User: The target is a DUF1232 domain-containing protein from Bacteroidales: MKRNHLQKRRQPARKGFVDKLPTTLADISYYASYYQENALVNKVLKYCRLIGRFGTGQVLTLYYMLQAGEITMKEKLLLAGALGYFLLPFDLIPDIALPLIGFTDDLAVTSIVLRILHRRITPAIREKARLRAATIFED
The starting minibinder has 76 residues: SFAAEIEKLKKRSIEISKTLDLKEAKKLMKDFKKLKKKVSKNPKEASPEIIRALIMLLADILELLELAKEKEENNQ

Structure prediction before any mutation:
């Protein structure tokens, strides 16, 4: 019932969102210029309950992958691009919270980059992201 | 339906992954962009599940393009 009510209020994907999905790695990497570590930490802490534990875990995985020393410059730009895209303002959806769906517009690009770079996700990175998310949600 | 169209392209991506033919991967991206535009024009049929599937398909095609490009560069 709760999901049906939220679906009625929130339009399924806005036309502008689908049109604006980046379709090249260069388009994703463009958003690297928006990435700043302080901004990422602040947004995760402020919005963790909105994006949920799963979404927070995805963002943290990208963050720890970016901090790993064994990535190429191309991979670094792609990771920073996904995080920069996540840092874009929520002005397009100011009146709707979507923790119940599991994906938000802001998480689309993080999901894409996690899939593309899945082989770069080490057990150590996965565990760091899991432990940090557990700490965030238990406080 | 969008689900059927997504599944069709997903099956093509799997077949292309076996050959890494760059021309076929580029054609698949072109067809994906047509589907993306069709979904954008029909928001009533773009459930969260359809949007999630579309995003994951895009990720598969982008990976496929990178692998196919790498294969062609290594053949020089």
């Amino acid at each position: 019932m709760k999901r049906n009510h939220l679906q009625k209020r929130r339009q399924p994907a806005r036309k502008g969102f689908v049109d604006k999905l980046p379709t090249t790695l260069a388009d994703i990497s463009y958003y690297a210029s928006y990435y700043q570590e302080n901004a990422l930490v602040n947004k995760v802490l402020k919005y963790c309950r909105l994006i949920g534990r799963f979404g927070t875990g995805q963002v943290l995985t990208l963050y720890y992958m970016l901090q790993a020393g064994e990535i190429t410059m191309k991979e670094k730009l792609l990771l920073a691009g996904a995080l920069g895209y996540f840092l874009l303002p929520f002005d397009l959806i100011p009146d709707i919270a979507l923790p119940l769906i599991g994906f938000t517009d802001d998480l689309a690009v993080t999901s894409i980059v996690l899939r593309i770079l899945h082989r770069r996700i080490t057990p150590a990175i996965r565990e760091k992201a899991r432990l940090r998310a557990a700490t965030i949600f238990e406080d | 339906s969008f689900a059927a169209e997504i599944e069709k392209l997903k099956k093509r991506s799997i077949e292309i992954s076996k050959t890494l033919d760059l021309k076929e991967a580029k054609k698949l991206m072109k067809d994906f962009k047509k589907l993306k535009k069709k979904v954008s024009k029909n928001p009533k049929e773009a459930s969260p599940e359809i949007i999630r599937a579309l995003i994951m398909l895009l990720a598969d095609i982008l990976e496929l393009l990178e692998l196919a490009k790498e294969k062609e560069e290594n053949n020089q």
Where do they meet?

Reply: Every structure and outcome here comes from computation, with no measured affinity behind it. The binder's third helix lays I55, L58, A59 and L62 against a largely nonpolar surface formed by target F17, T23, A108, I112 and I116, while binder D60 pairs with target R115. From the second helix, K36 and S40 reach target V18 and D19. Each mutant is compared with the parent sequence, meaning the best design so far.

User: What happens to binding in the A46->L mutant?

Reply: It likely goes down, so A46 stays. This loop alanine has no steady target contact, and leucine only grazes target V18. Binder M29 gains contact with target T23, but K36 loses its hydrogen bond to the target V18 backbone and S40 stops packing there, suggesting a shifted second helix.

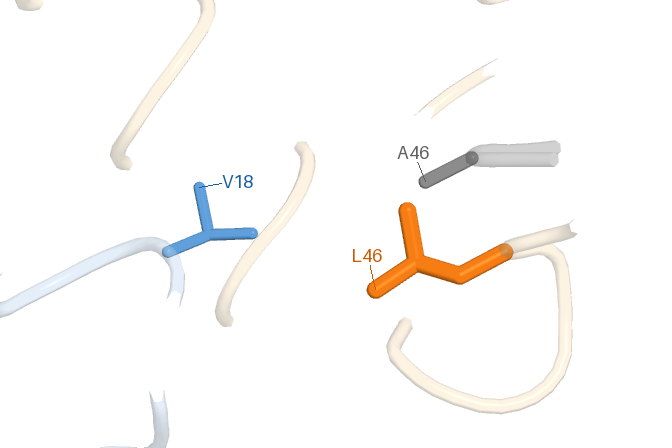
A46->L beside target V18, with the old side chain gray, the new one orange and target residues blue. Throughout, dashed lines are the polar contacts of just the one model drawn; the description keeps to bonds found in a majority of the models.

User: How does L62->N stack up against the parent sequence?

Reply: Far behind it in predicted binding. L62, in the third helix, rests against target I116, and the mutant has no reliably placed complex. A polar amide probably makes a poor partner for isoleucine.

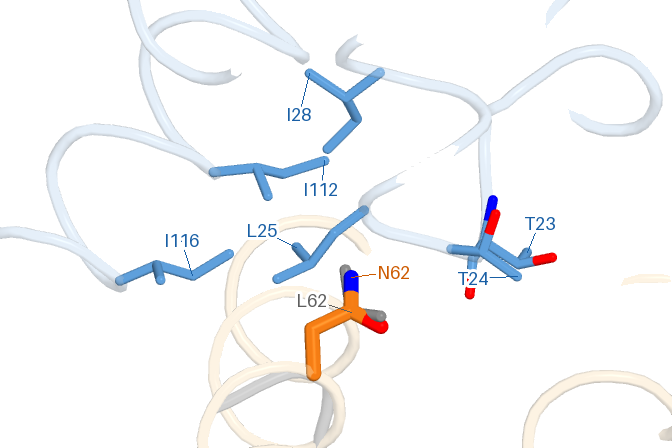
L62->N overlaid on the parent's pose, near target T24, L25 and I116.

User: Does K36->I + E63->I weaken or strengthen the binder's grip?

Reply: It greatly weakens the predicted grip. Binder K36 lies against target V18, L21 and T23 and hydrogen-bonds to the backbone of V18 and D19, while E63 only brushes target R115, I116 and H118. The mutant's placement is uncertain. An isoleucine side chain cannot make those hydrogen bonds, but neither change can be blamed alone.

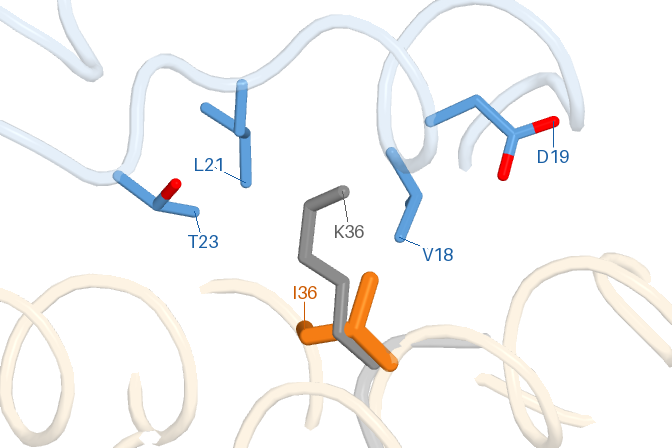
K36->I overlaid on the parent's pose, near target V18, D19, L21 and T23.

User: Could K10->E + E63->K give a tighter hold?

Reply: Yes, a tighter hold is predicted, and both changes enter the parent sequence. Position 10, in the first helix, has no steady target contact either way. In the third helix, K63 settles against target I116, which glutamate only skimmed. That packing may help, though the two changes are not tested separately.

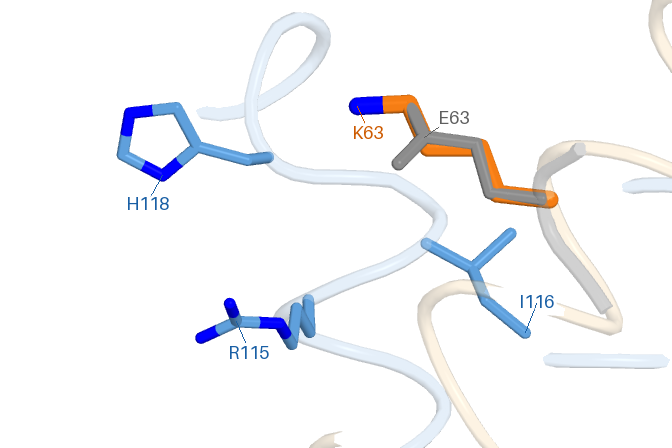
E63->K with target R115, I116 and H118.

User: Does the K36->D mutant lose or gain affinity?

Reply: It is predicted to lose a great deal. Lysine lies along target V18 and T23 and hydrogen-bonds to the D19 backbone, whereas aspartate yields no dependable pose. It is probably too short, cannot donate that bond, and may repel target D19.

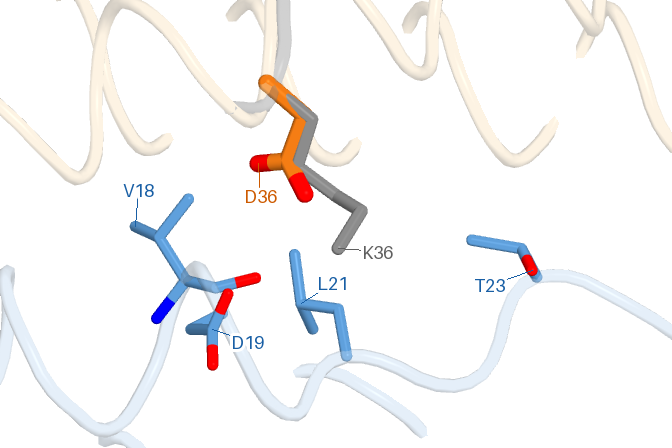
K36->D overlaid on the parent's pose, near target V18, D19 and T23.

User: What happens to binding with E66->R?

Reply: It likely drops sharply. E66, in the third helix, touches target L25 and forms a salt bridge with target K74. The mutant cannot be placed with confidence, plausibly because arginine turns that attraction into repulsion.

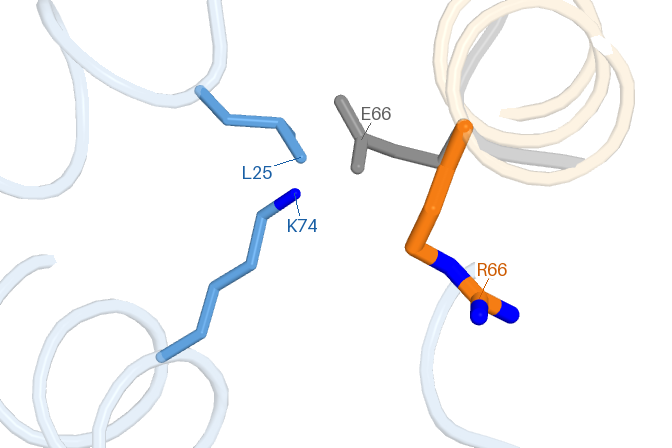
E66->R overlaid on the parent's pose, near target L25 and K74.

User: How does L54->F compare with the parent sequence?

Reply: It comes out ahead in predicted binding and is carried forward. Leucine at this third-helix position scarcely reaches target V18, while phenylalanine packs against it, apparently filling spare room with its larger ring. Binder S40 also gains a hydrogen bond to the target D19 backbone.

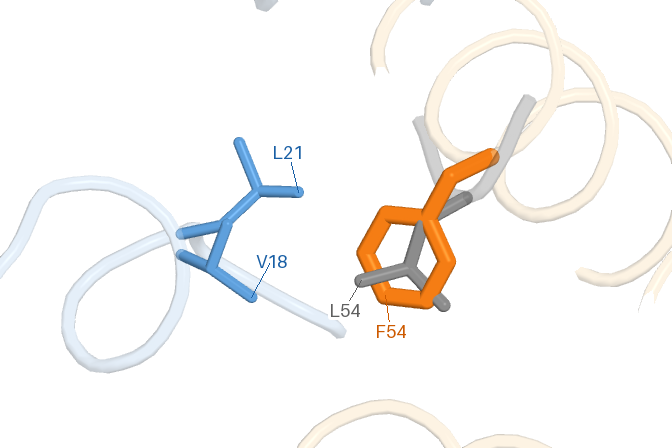
L54->F with target V18 and L21.

User: Does L62->W weaken or strengthen the grip?

Reply: The predicted grip is much weaker. In the parent sequence, L62 nestles among target T24, L25 and I116, and with tryptophan no convincing complex forms in the model. Together with asparagine, this suggests the spot needs both nonpolar character and moderate size.

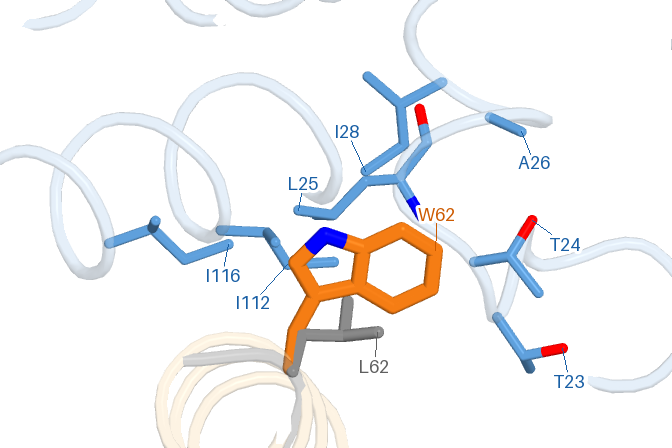
L62->W overlaid on the parent's pose, near target T24, L25, I28 and I116.

User: Could A59->Y tighten the hold?

Reply: No, a far looser hold is expected. A59 sits against I112 and R115 on a target helix, and the mutant has no trustworthy pose. The helices probably approach too closely to admit a tyrosine ring.

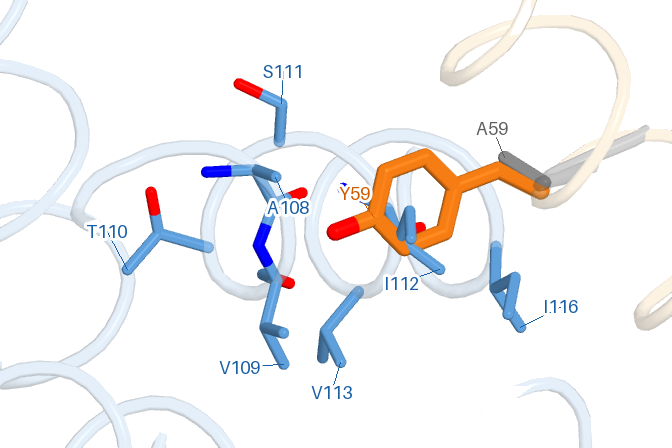
A59->Y overlaid on the parent's pose, near target A108, S111 and I112.

User: Does R52->H lose or gain affinity?

Reply: It gains predicted affinity and joins the parent sequence. Arginine, early in the third helix, has no lasting target contact, but histidine packs against target loop residues L98, I101 and F103. A compact, mostly neutral ring may suit this greasy patch better than a long charged chain. Binder P48 and E49 also pick up target L98, while D60 loses packing against target R115 but keeps its salt bridge.

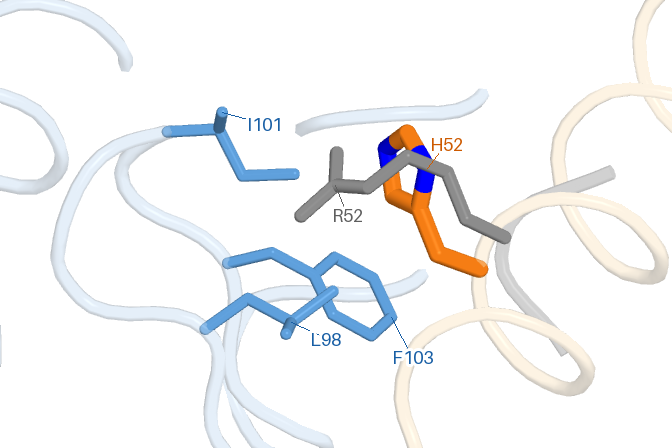
R52->H with target L98, I101 and F103.

User: What happens to binding with D60->E?

Reply: It likely falls steeply. Glutamate keeps the salt bridge to target R115 and adds packing there, so the local contacts do not explain the drop. Elsewhere, binder P48 and E49 lose target L98, and I51 loses target I96. The longer side chain may nudge the helix away from that loop.

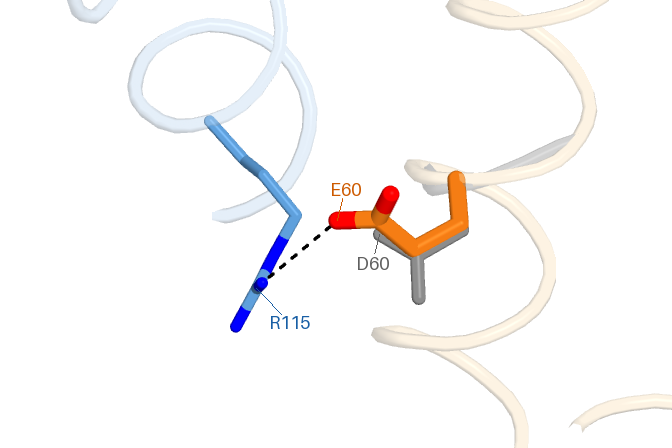
D60->E beside target R115, with the parent overlaid on the mutant's pose.

User: How does D60->Q stack up against the parent sequence?

Reply: Far behind, by prediction. A neutral amide cannot reproduce aspartate's salt bridge to target R115, and the mutant's position is unresolved. Since glutamate also fares badly, short reach may matter here as well as charge.

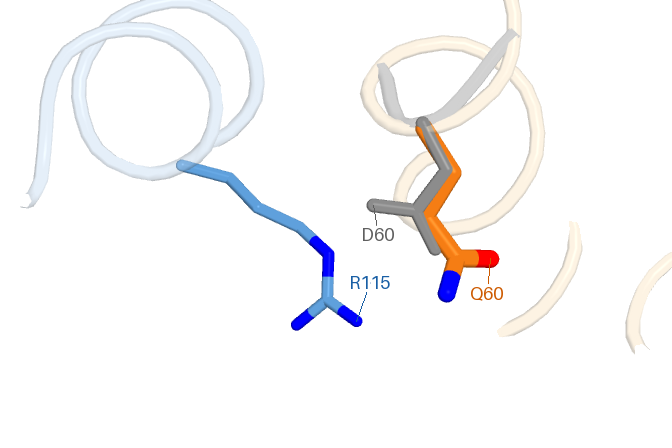
D60->Q overlaid on the parent's pose, near target R115.

User: Does E49->F weaken or strengthen the grip?

Reply: It weakens the modelled grip severely. E49, near the start of the third helix, leans on target L98, and phenylalanine leaves no reliable pose. A nonpolar ring would seem to suit leucine, so the contacts offer no clear explanation.

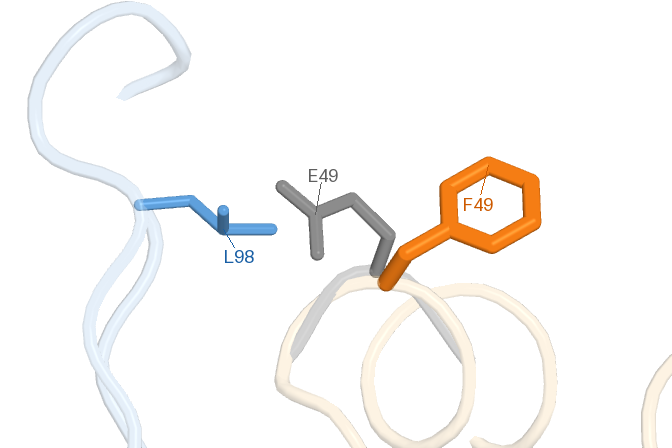
E49->F overlaid on the parent's pose, near target L98.

User: Could S40->D give a tighter hold?

Reply: No, the predicted hold is much looser. Serine now only brushes target V18 and D19. Aspartate packs against both and hydrogen-bonds to the D19 backbone, but brings two negative charges together. Binder K36 gains a salt bridge to target D19, and P48 and F54 reach target I101 and L21, respectively. However, P48 and E49 lose target L98, and I51 loses target I96. The repulsion and these losses seem to outweigh the gains.

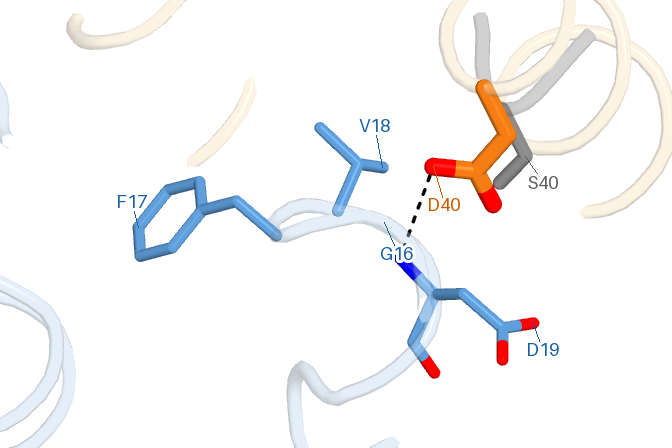
S40->D with target F17, V18 and D19.

User: Does K36->Y lose or gain affinity?

Reply: It loses heavily in predicted affinity. Lysine contacts target V18, D19 and T23 and bonds to the D19 backbone, while tyrosine gives no well-defined complex. As with isoleucine and aspartate, what is missing may be a slender, flexible chain ending in a positive hydrogen-bond donor.

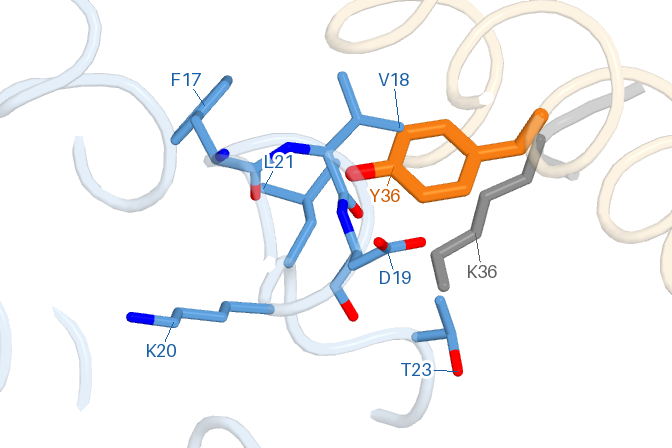
K36->Y overlaid on the parent's pose, near target V18, D19 and T23.

User: What happens to binding with A59->K?

Reply: It likely goes down a long way. Alanine fits against target I112 and R115, and the lysine mutant cannot be reliably positioned. Crowding would account for both this and tyrosine, and lysine may additionally repel R115.

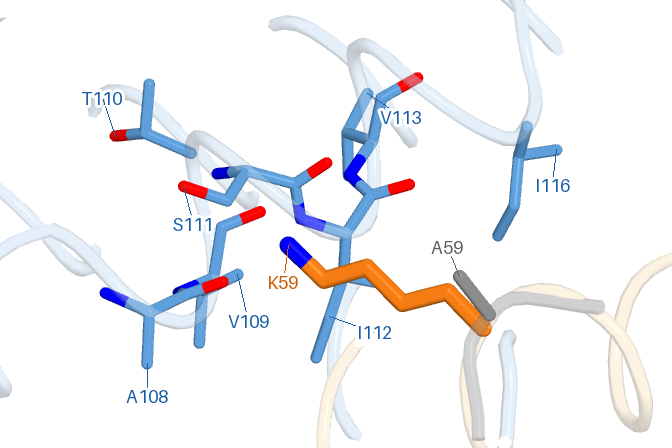
A59->K overlaid on the parent's pose, near target S111, I112 and I116.

User: How does M29->Q compare with the parent sequence?

Reply: Roughly level in predicted binding, so M29 stays. This second-helix methionine grazes target T23, and glutamine touches T23 and T24 just as lightly, while binder L62 gains packing against T23. The position seems peripheral enough to accept either residue.

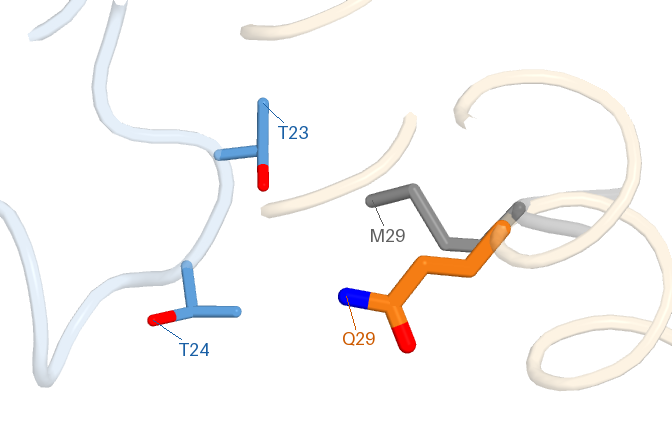
M29->Q with target T23 and T24.

User: Does P48->H + M56->D weaken or strengthen the grip?

Reply: It is expected to weaken it greatly. Both changes lie in the third helix. Proline rests on target L98, whereas histidine just skims target T104. Methionine packs against target S111 and R115, while aspartate keeps only R115, adding a salt bridge. Binder E49 and H52 also lose target L98, and I51 loses target I96. Lost packing probably outweighs the new charge pair, but each change's share is unknown.

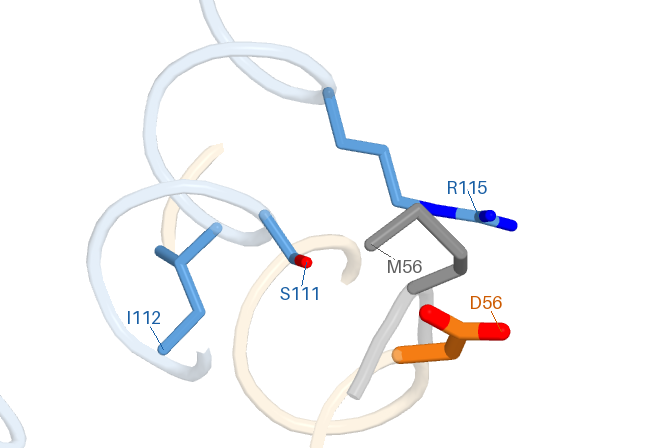
M56->D with target S111, I112 and R115.

User: Which design is best overall?

Reply: The one carrying K10->E + R52->H + L54->F + E63->K, which has a confidently modelled interface and far better predicted binding than the start: SFAAEIEKLEKRSIEISKTLDLKEAKKLMKDFKKLKKKVSKNPKEASPEIIHAFIMLLADILKLLELAKEKEENNQ

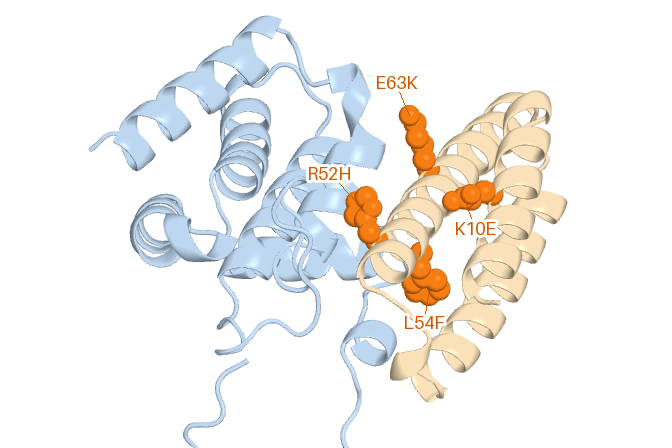
The whole final complex, with the target pale blue, the binder pale orange and side chains that differ from the start as orange spheres.

User: What does this target want from a binder?

Reply: The predictions favor a closely fitted nonpolar helix face. Binder I55, M56 and L58 supply packing, with tiny A59 against target I112 and medium-sized L62 among target T24, L25 and I116. Rings are favored at two spots: F54 against target V18, and H52 against target L98, I101 and F103. Binder P48, E49 and I51 help hold that same loop.

Around this core, the predictions favor specific polar partners: K36 for the target D19 backbone, short acidic D60 for target R115, and E66 for target K74. They disfavor bulk at binder position 59, a polar or oversized residue at 62, phenylalanine at 49, a longer side chain at 60, and like charges beside target D19 or K74. Even an added salt bridge does not rescue the mutants that give up packing against target I96 and L98.